# Mutating a minibinder against a sigma factor domain

Target sequence: MSADRAAVLNALKSLQPAHRDLIRRAHHLGSTTEHIAAELGIDEATVKRELHCALRAMRDLLPNRHCA

Starting binder sequence: MSEEEKIKLGVKSLKRFIEHLKENGIDVNDEEKEMEAVIFLLVFIEFAESIYSPEQLLKIVKELVKSKRIVKRIEKVLKEN

Predicted starting complex, target first:
Amino acid sequence: MSADRAAVLNALKSLQPAHRDLIRRAHHLGSTTEHIAAELGIDEATVKRELHCALRAMRDLLPNRHCA
Amino acid sequence: MSEEEKIKLGVKSLKRFIEHLKENGIDVNDEEKEMEAVIFLLVFIEFAESIYSPEQLLKIVKELVKSKRIVKRIEKVLKEN
């Protein structure tokens, strides 16, 4: 397993389950934030906010820190 | 469904995912942030590998990612399976 693939798996494992689920839904064909909102039974503004949080949390888990 | 049609669907899926990323400040074509770009492309790949072979995933990525450097890093990962 490559280091890059291991980093992705570790980051996905470290996310809150709800955040990981949103990122999974966002990869699906035709998934708009409106469609995801309908599937989860919540408003679209909440989906947008939580997807932003999920992607930011994923980014913050990357080994891109300059003071490693 | 033909292989070509299956690849076109994969391209549409990755295009939508890239749009979600871009709306949230992540650009998979930004060579200044190569590791971030590679990691988020690999997120897509982790979810899509149950559907697509490594060769198909590489074709899908090549359709949407312009950076040869980023594509080459994705190719290396897919071959190291």

The target comes from a Mycolicibacterium protein containing an RNA polymerase sigma factor 70 region 4 type 2 domain. Its largely helical site combines nonpolar residues (Val8, Leu12, Ile23, Leu55), charged residues (Asp4, Arg5, Arg59) and a loop from His28 to Thr32. The binder has 81 residues.

All structures and outcomes here are computed predictions, not laboratory measurements. Each design is made from and compared with the current lead, initially the starting binder. Mutations are always in the binder, and target residues are marked as such.

## Design 1: F17G and F47D

Q: Phe17 packs against target Ile23, Ala26 and His27, and Phe47 against target Leu12, Ile23, Arg24 and His27. Do F17G and F47D favor or disfavor complex formation?

A: They are predicted to disfavor it strongly. No reliable binding arrangement emerges. Losing both rings probably dismantles a hydrophobic core, though their separate effects are unknown.

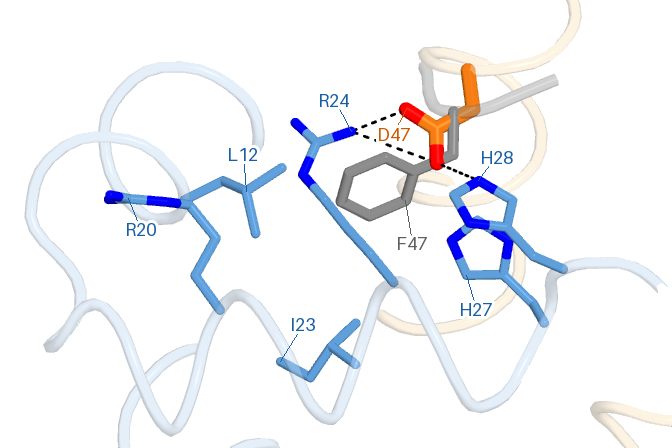
F47D near target Leu12, Ile23, Arg24 and His27, with the old side chain gray, the new orange and target residues blue. Here and below, any dashes link polar atoms that lie close in one sampled model; the description keeps to bonds found in a majority of the models.

## Design 2: I26E

Q: Ile26, in a binder loop, rests against target Arg59. Is the I26E variant a poorer binder than the current lead?

A: Yes, it is predicted to be far poorer. Glu26 forms a salt bridge with target Arg59, but that arginine loses its packing with binder Glu36 and its hydrogen bond to the binder's Gly25 backbone. Charge pairing seems a poor substitute for nonpolar contact here.

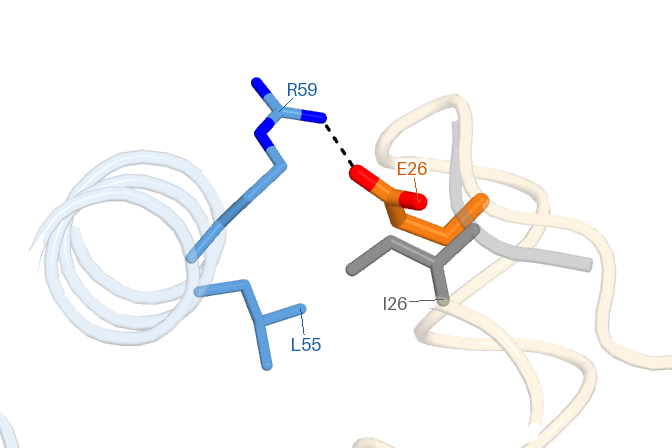
I26E with target Leu55 and Arg59.

## Design 3: M35R

Q: Met35, in helix 2, touches target Pro63. Should I worry that M35R might wreck binding?

A: No, predicted binding is about the same. Arg35 pairs with target Asp4 instead, perhaps an even trade. The mutation is not kept.

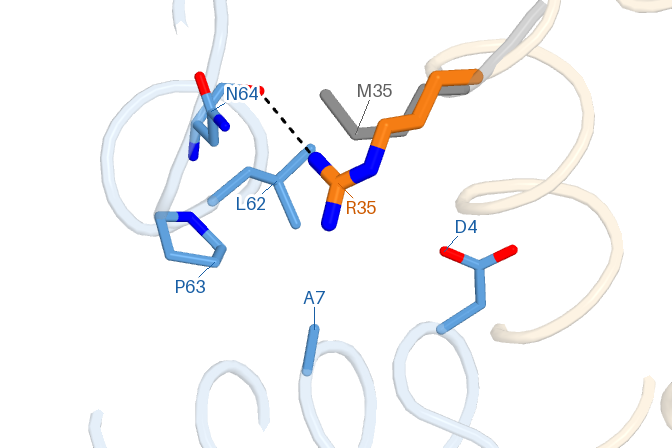
M35R with target Asp4 and Pro63.

## Design 4: L9E and I45L

Q: Leu9, in helix 1, contacts target Leu29, while Ile45, in helix 2, has no stable target partner. Is L9E with I45L better, worse or a tie?

A: Worse, by prediction. Glu9 still meets target Leu29, and Leu45 remains without a partner. A charge beside leucine may be unfavorable, but either mutation could be responsible.

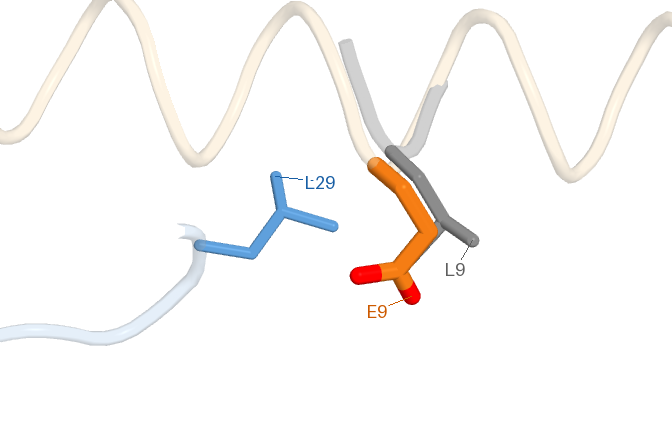
L9E with target Leu29.

## Design 5: L9I

Q: Leu9 lies against target Leu29. Is L9I predicted to strengthen or weaken binding?

A: Neither, so the current lead stands. Ile9 only grazes that leucine, suggesting that close packing here is dispensable.

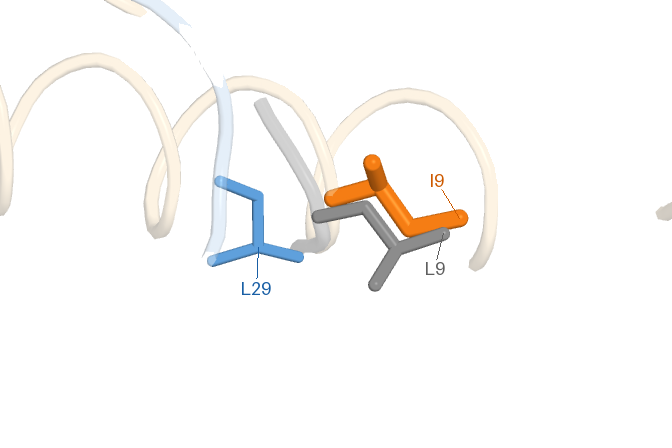
L9I with target Leu29.

## Design 6: R16N

Q: Arg16, in helix 1, brushes target Ser31 and Thr32. Is complex formation favored or disfavored by R16N?

A: Favored in the prediction, and this becomes the current lead. Asn16 hydrogen-bonds to the backbone of target Ala26, His28 and Ser31. Its short amide apparently suits this turn well enough to outweigh contacts lost elsewhere, including binder Ser13 with target Leu29.

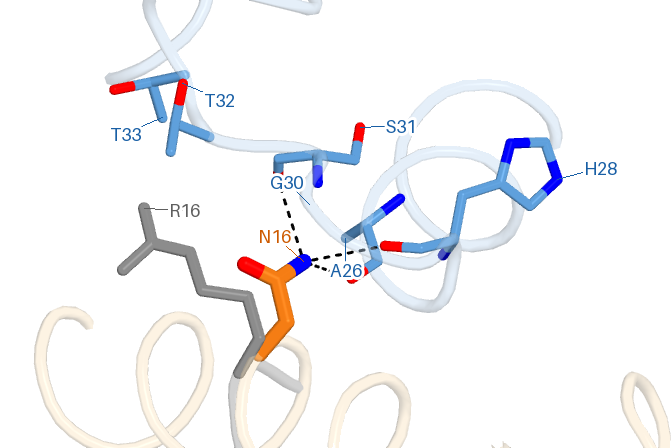
R16N with target Ala26, His28, Ser31 and Thr32.

## Design 7: K12Q and F40L

Q: Lys12, in helix 1, touches target Leu29, and Phe40, in helix 2, covers target Leu55, Met58 and Arg59. Do K12Q and F40L make a poorer binder?

A: Yes, a far poorer one is predicted. Neither new residue holds a lasting target contact, and binder Phe17 shifts off target Ile23 and Ala26. The smaller side chains may lack reach, but neither is tested alone.

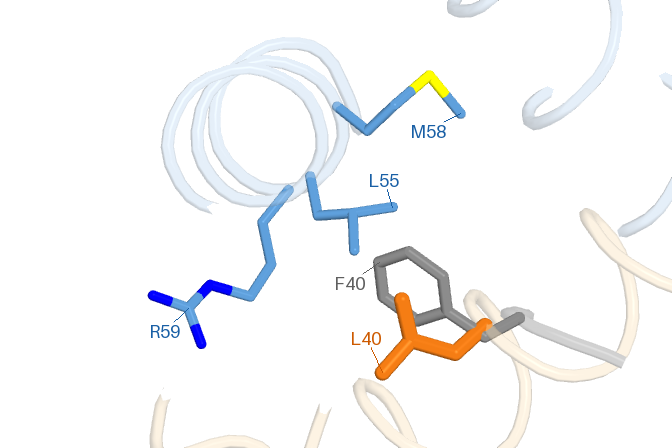
F40L with target Leu55, Met58 and Arg59.

## Design 8: M35P and I39Y

Q: In helix 2, Met35 now touches target Asn64, and Ile39 meets target Val8 and Leu62. I'm worried M35P and I39Y might wreck binding. Should I be?

A: No, they are expected to enhance it, and both join the current lead. Pro35 has no consistent target contact, while Tyr39 keeps isoleucine's partners and adds target Asp4 and Pro63. The broader ring may fill this surface better, although proline could also contribute.

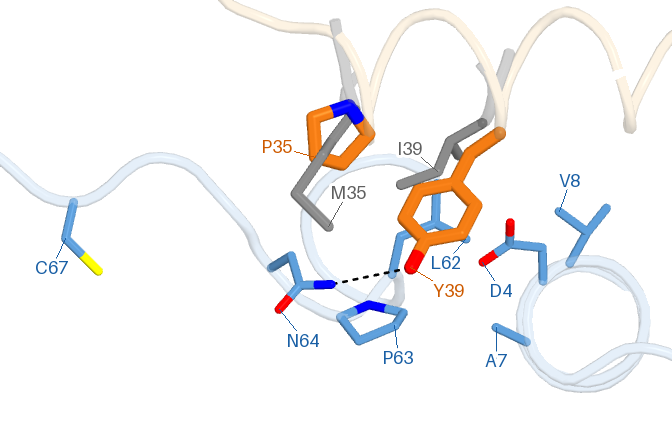
I39Y and M35P with target Asp4, Val8, Leu62, Pro63 and Asn64.

## Design 9: Y39K and E46F

Q: Tyr39 spans target Asp4, Val8, Leu62 and Pro63. Along the same helix, Glu46 forms a salt bridge with target Arg5 and touches target Leu9 and Leu12. Which tag fits Y39K with E46F: better, worse or tie?

A: Worse, as modelled. Lys39 hydrogen-bonds to the target's Pro63 backbone but leaves target Asp4, and Phe46 keeps only the leucine contacts. Losing the tyrosine ring, the salt bridge or both may be the cause.

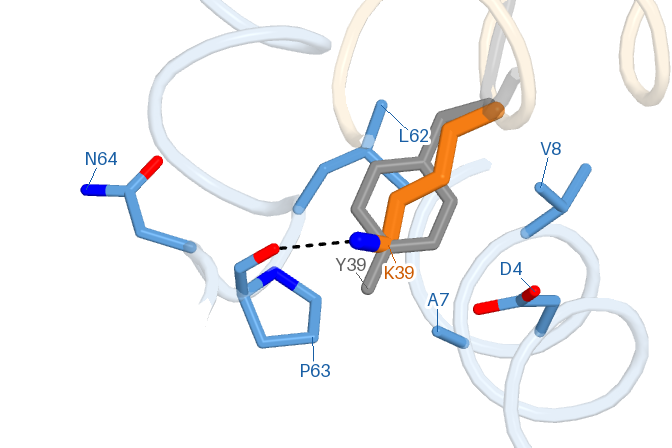
Y39K with target Asp4, Val8, Leu62 and Pro63.

## Design 10: F17L and L21V

Q: In helix 1, Phe17 sits against target Ile23, Ala26 and His27, and Leu21 against target Leu55. Are F17L and L21V predicted to strengthen or weaken binding?

A: They are predicted to weaken it greatly. Val21 keeps its partner, but Leu17 loses target Ile23, and binder Asn16 loses its bonds to target Ala26 and His28. Together, the smaller residues probably underfill the interface, despite new contacts elsewhere.

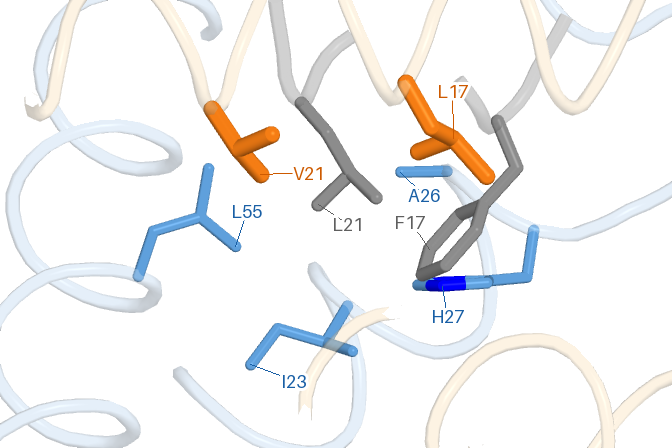
F17L and L21V with target Ile23, Ala26, His27 and Leu55.

## Design 11: L42F

Q: Leu42, in helix 2, contacts target Asp4 and Val8. Does L42F favor or disfavor complex formation?

A: Formation is predicted to be disfavored. Phe42 keeps target Val8 but exchanges target Asp4 for Arg5. The rigid ring may fit less comfortably than leucine.

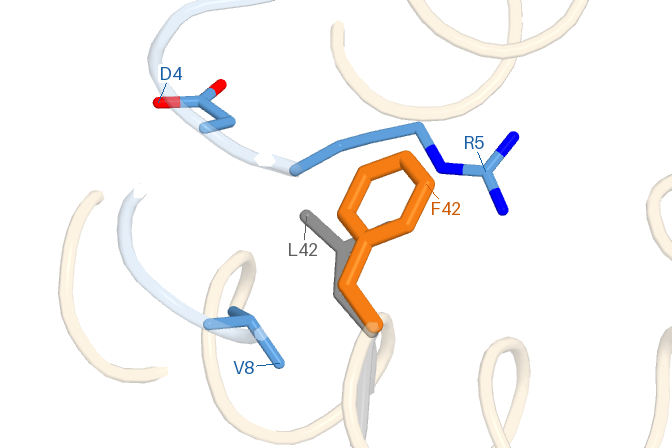
L42F with target Asp4, Arg5 and Val8.

## Design 12: R73K

Q: Arg73, in helix 4, forms a salt bridge with target Asp4. Is the R73K variant a poorer binder?

A: No, it is predicted to be equivalent, and arginine stays. Lys73 scarcely reaches the aspartate, so the bridge seems to add little.

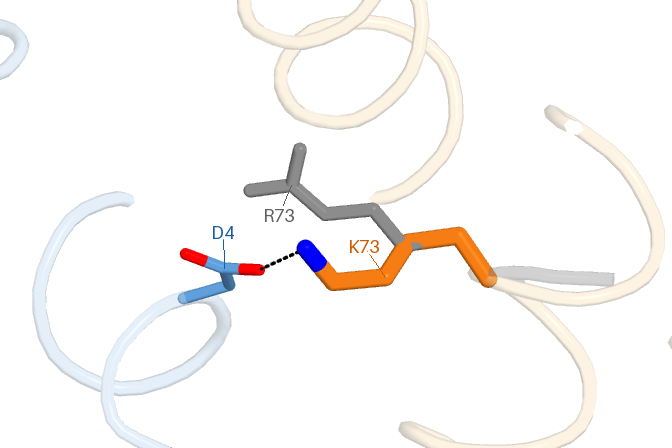
R73K with target Asp4.

## Design 13: F47M

Q: Phe47, in helix 2, nestles among target Leu12, Ile23, Arg24 and His27. Should I worry that F47M might wreck binding?

A: Yes, binding is predicted to worsen. Met47 keeps these contacts except target Ile23, suggesting that a flexible chain fills the space less fully than a ring.

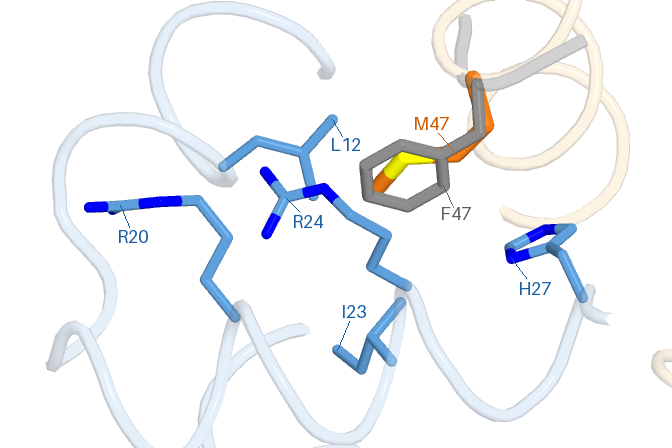
F47M with target Leu12, Ile23, Arg24 and His27.

## Design 14: I26T

Q: Ile26 leans on target Arg59. Would you tag I26T as better, worse or a tie?

A: Worse is the prediction. Thr26 hydrogen-bonds to the arginine, while binder Asn16 loses its bonds to target Ala26 and His28. As with glutamate, a polar contact apparently fails to replace isoleucine's packing.

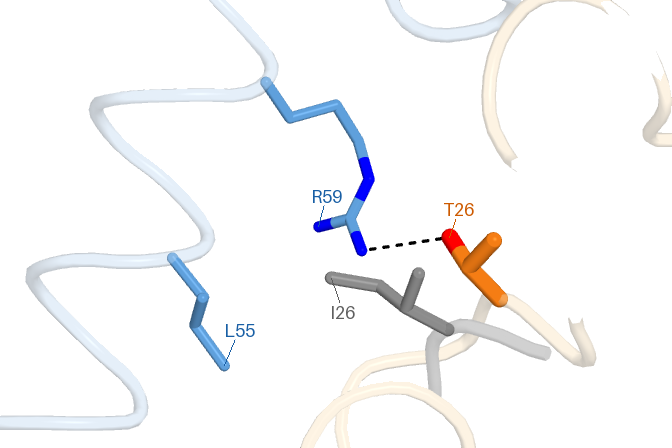
I26T with target Leu55 and Arg59.

## Design 15: H20V

Q: His20, in helix 1, touches target Ala26, Thr32 and Leu51 and hydrogen-bonds to the target's Ser31 backbone. Is H20V predicted to strengthen or weaken binding?

A: It is predicted to weaken it. Val20 retains only target Leu51, and binder Asn16 loses its bonds to target His28 and Ser31. Short, branched valine may reach too little of the surface.

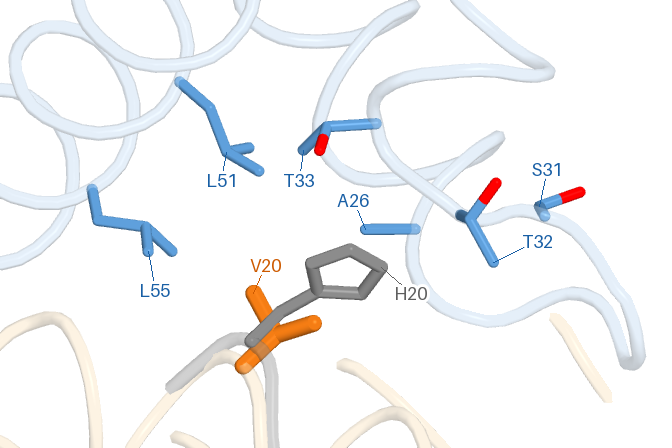
H20V with target Ala26, Ser31, Thr32 and Leu51.

## Design 16: H20M and N81T

Q: His20 links target Ala26, Ser31, Thr32 and Leu51, while the binder's terminal Asn81 grazes target Met1. Do H20M and N81T favor or disfavor complex formation?

A: Neither; predicted formation is about unchanged, and the pair is not kept. Met20 contacts target Leu51 and Leu55, and Thr81 brushes target Arg5. Binder Asn16 loses its bonds to the target backbone, but methionine's longer reach may compensate where valine's cannot.

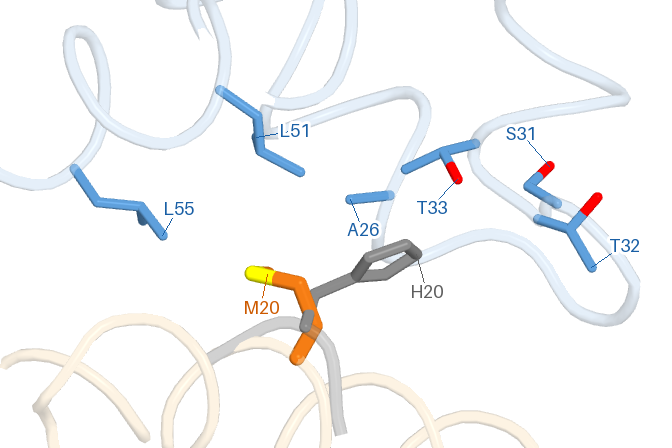
H20M with target Ala26, Ser31, Leu51 and Leu55.

## Design 17: I51T

Q: Binder Ile51, in helix 2, makes no sustained target contact. Is the I51T variant a poorer binder than the current lead?

A: No, it is predicted to be better and becomes the current lead. Thr51 also lacks a stable target partner, so the contacts do not explain the gain.

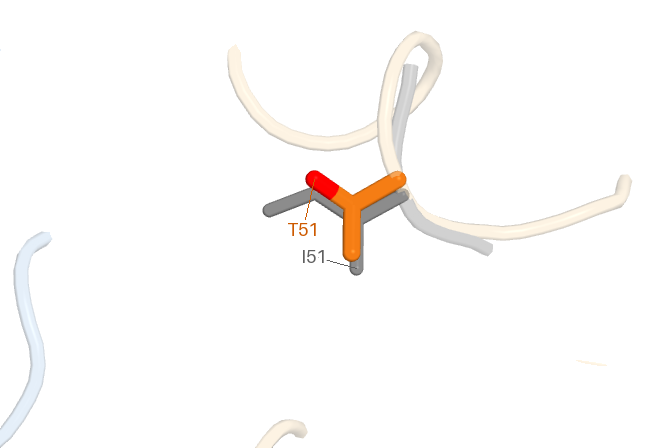
I51T, with no target residue close enough to draw.

## The final design

The best design overall carries R16N, M35P, I39Y and I51T. It is predicted to bind far better than the starting binder, with a confidently modelled interface.

Final sequence: MSEEEKIKLGVKSLKNFIEHLKENGIDVNDEEKEPEAVYFLLVFIEFAESTYSPEQLLKIVKELVKSKRIVKRIEKVLKEN

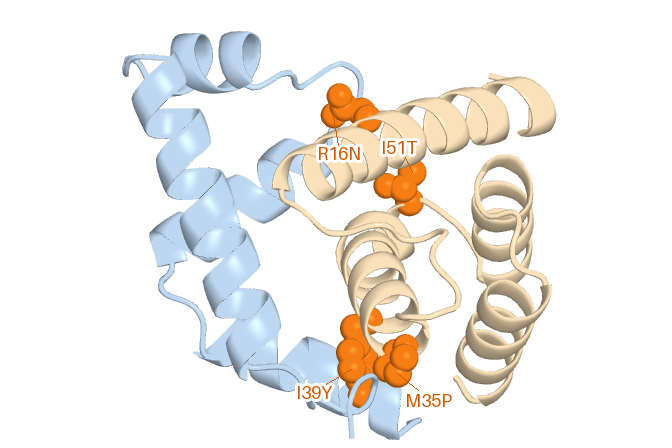
The final complex, with the target pale blue, the binder pale orange and mutated side chains as orange spheres.

## What this target wants

The predictions favor a large nonpolar core: binder Phe17 and Phe47 around target Ile23 and His27, and binder Phe40 and Leu21 against target Leu55. Of these, only Phe47 is tested alone. They also favor nonpolar Ile26 beside target Arg59, and leucine over phenylalanine at binder position 42.

Around that core, the preferred binder has Asn16 bonding to the target backbone and a side chain with reach, histidine or perhaps methionine, at position 20. Tyr39 with Pro35 is favored as a pair, and Thr51 helps for unclear reasons. Binder Lys12 and Glu46 are worth retaining, although each is changed only alongside another residue.

The predictions argue against shrinking the core rings, making position 26 polar or placing valine at position 20. A new salt bridge or hydrogen bond does not guarantee better predicted binding, especially when it replaces existing packing.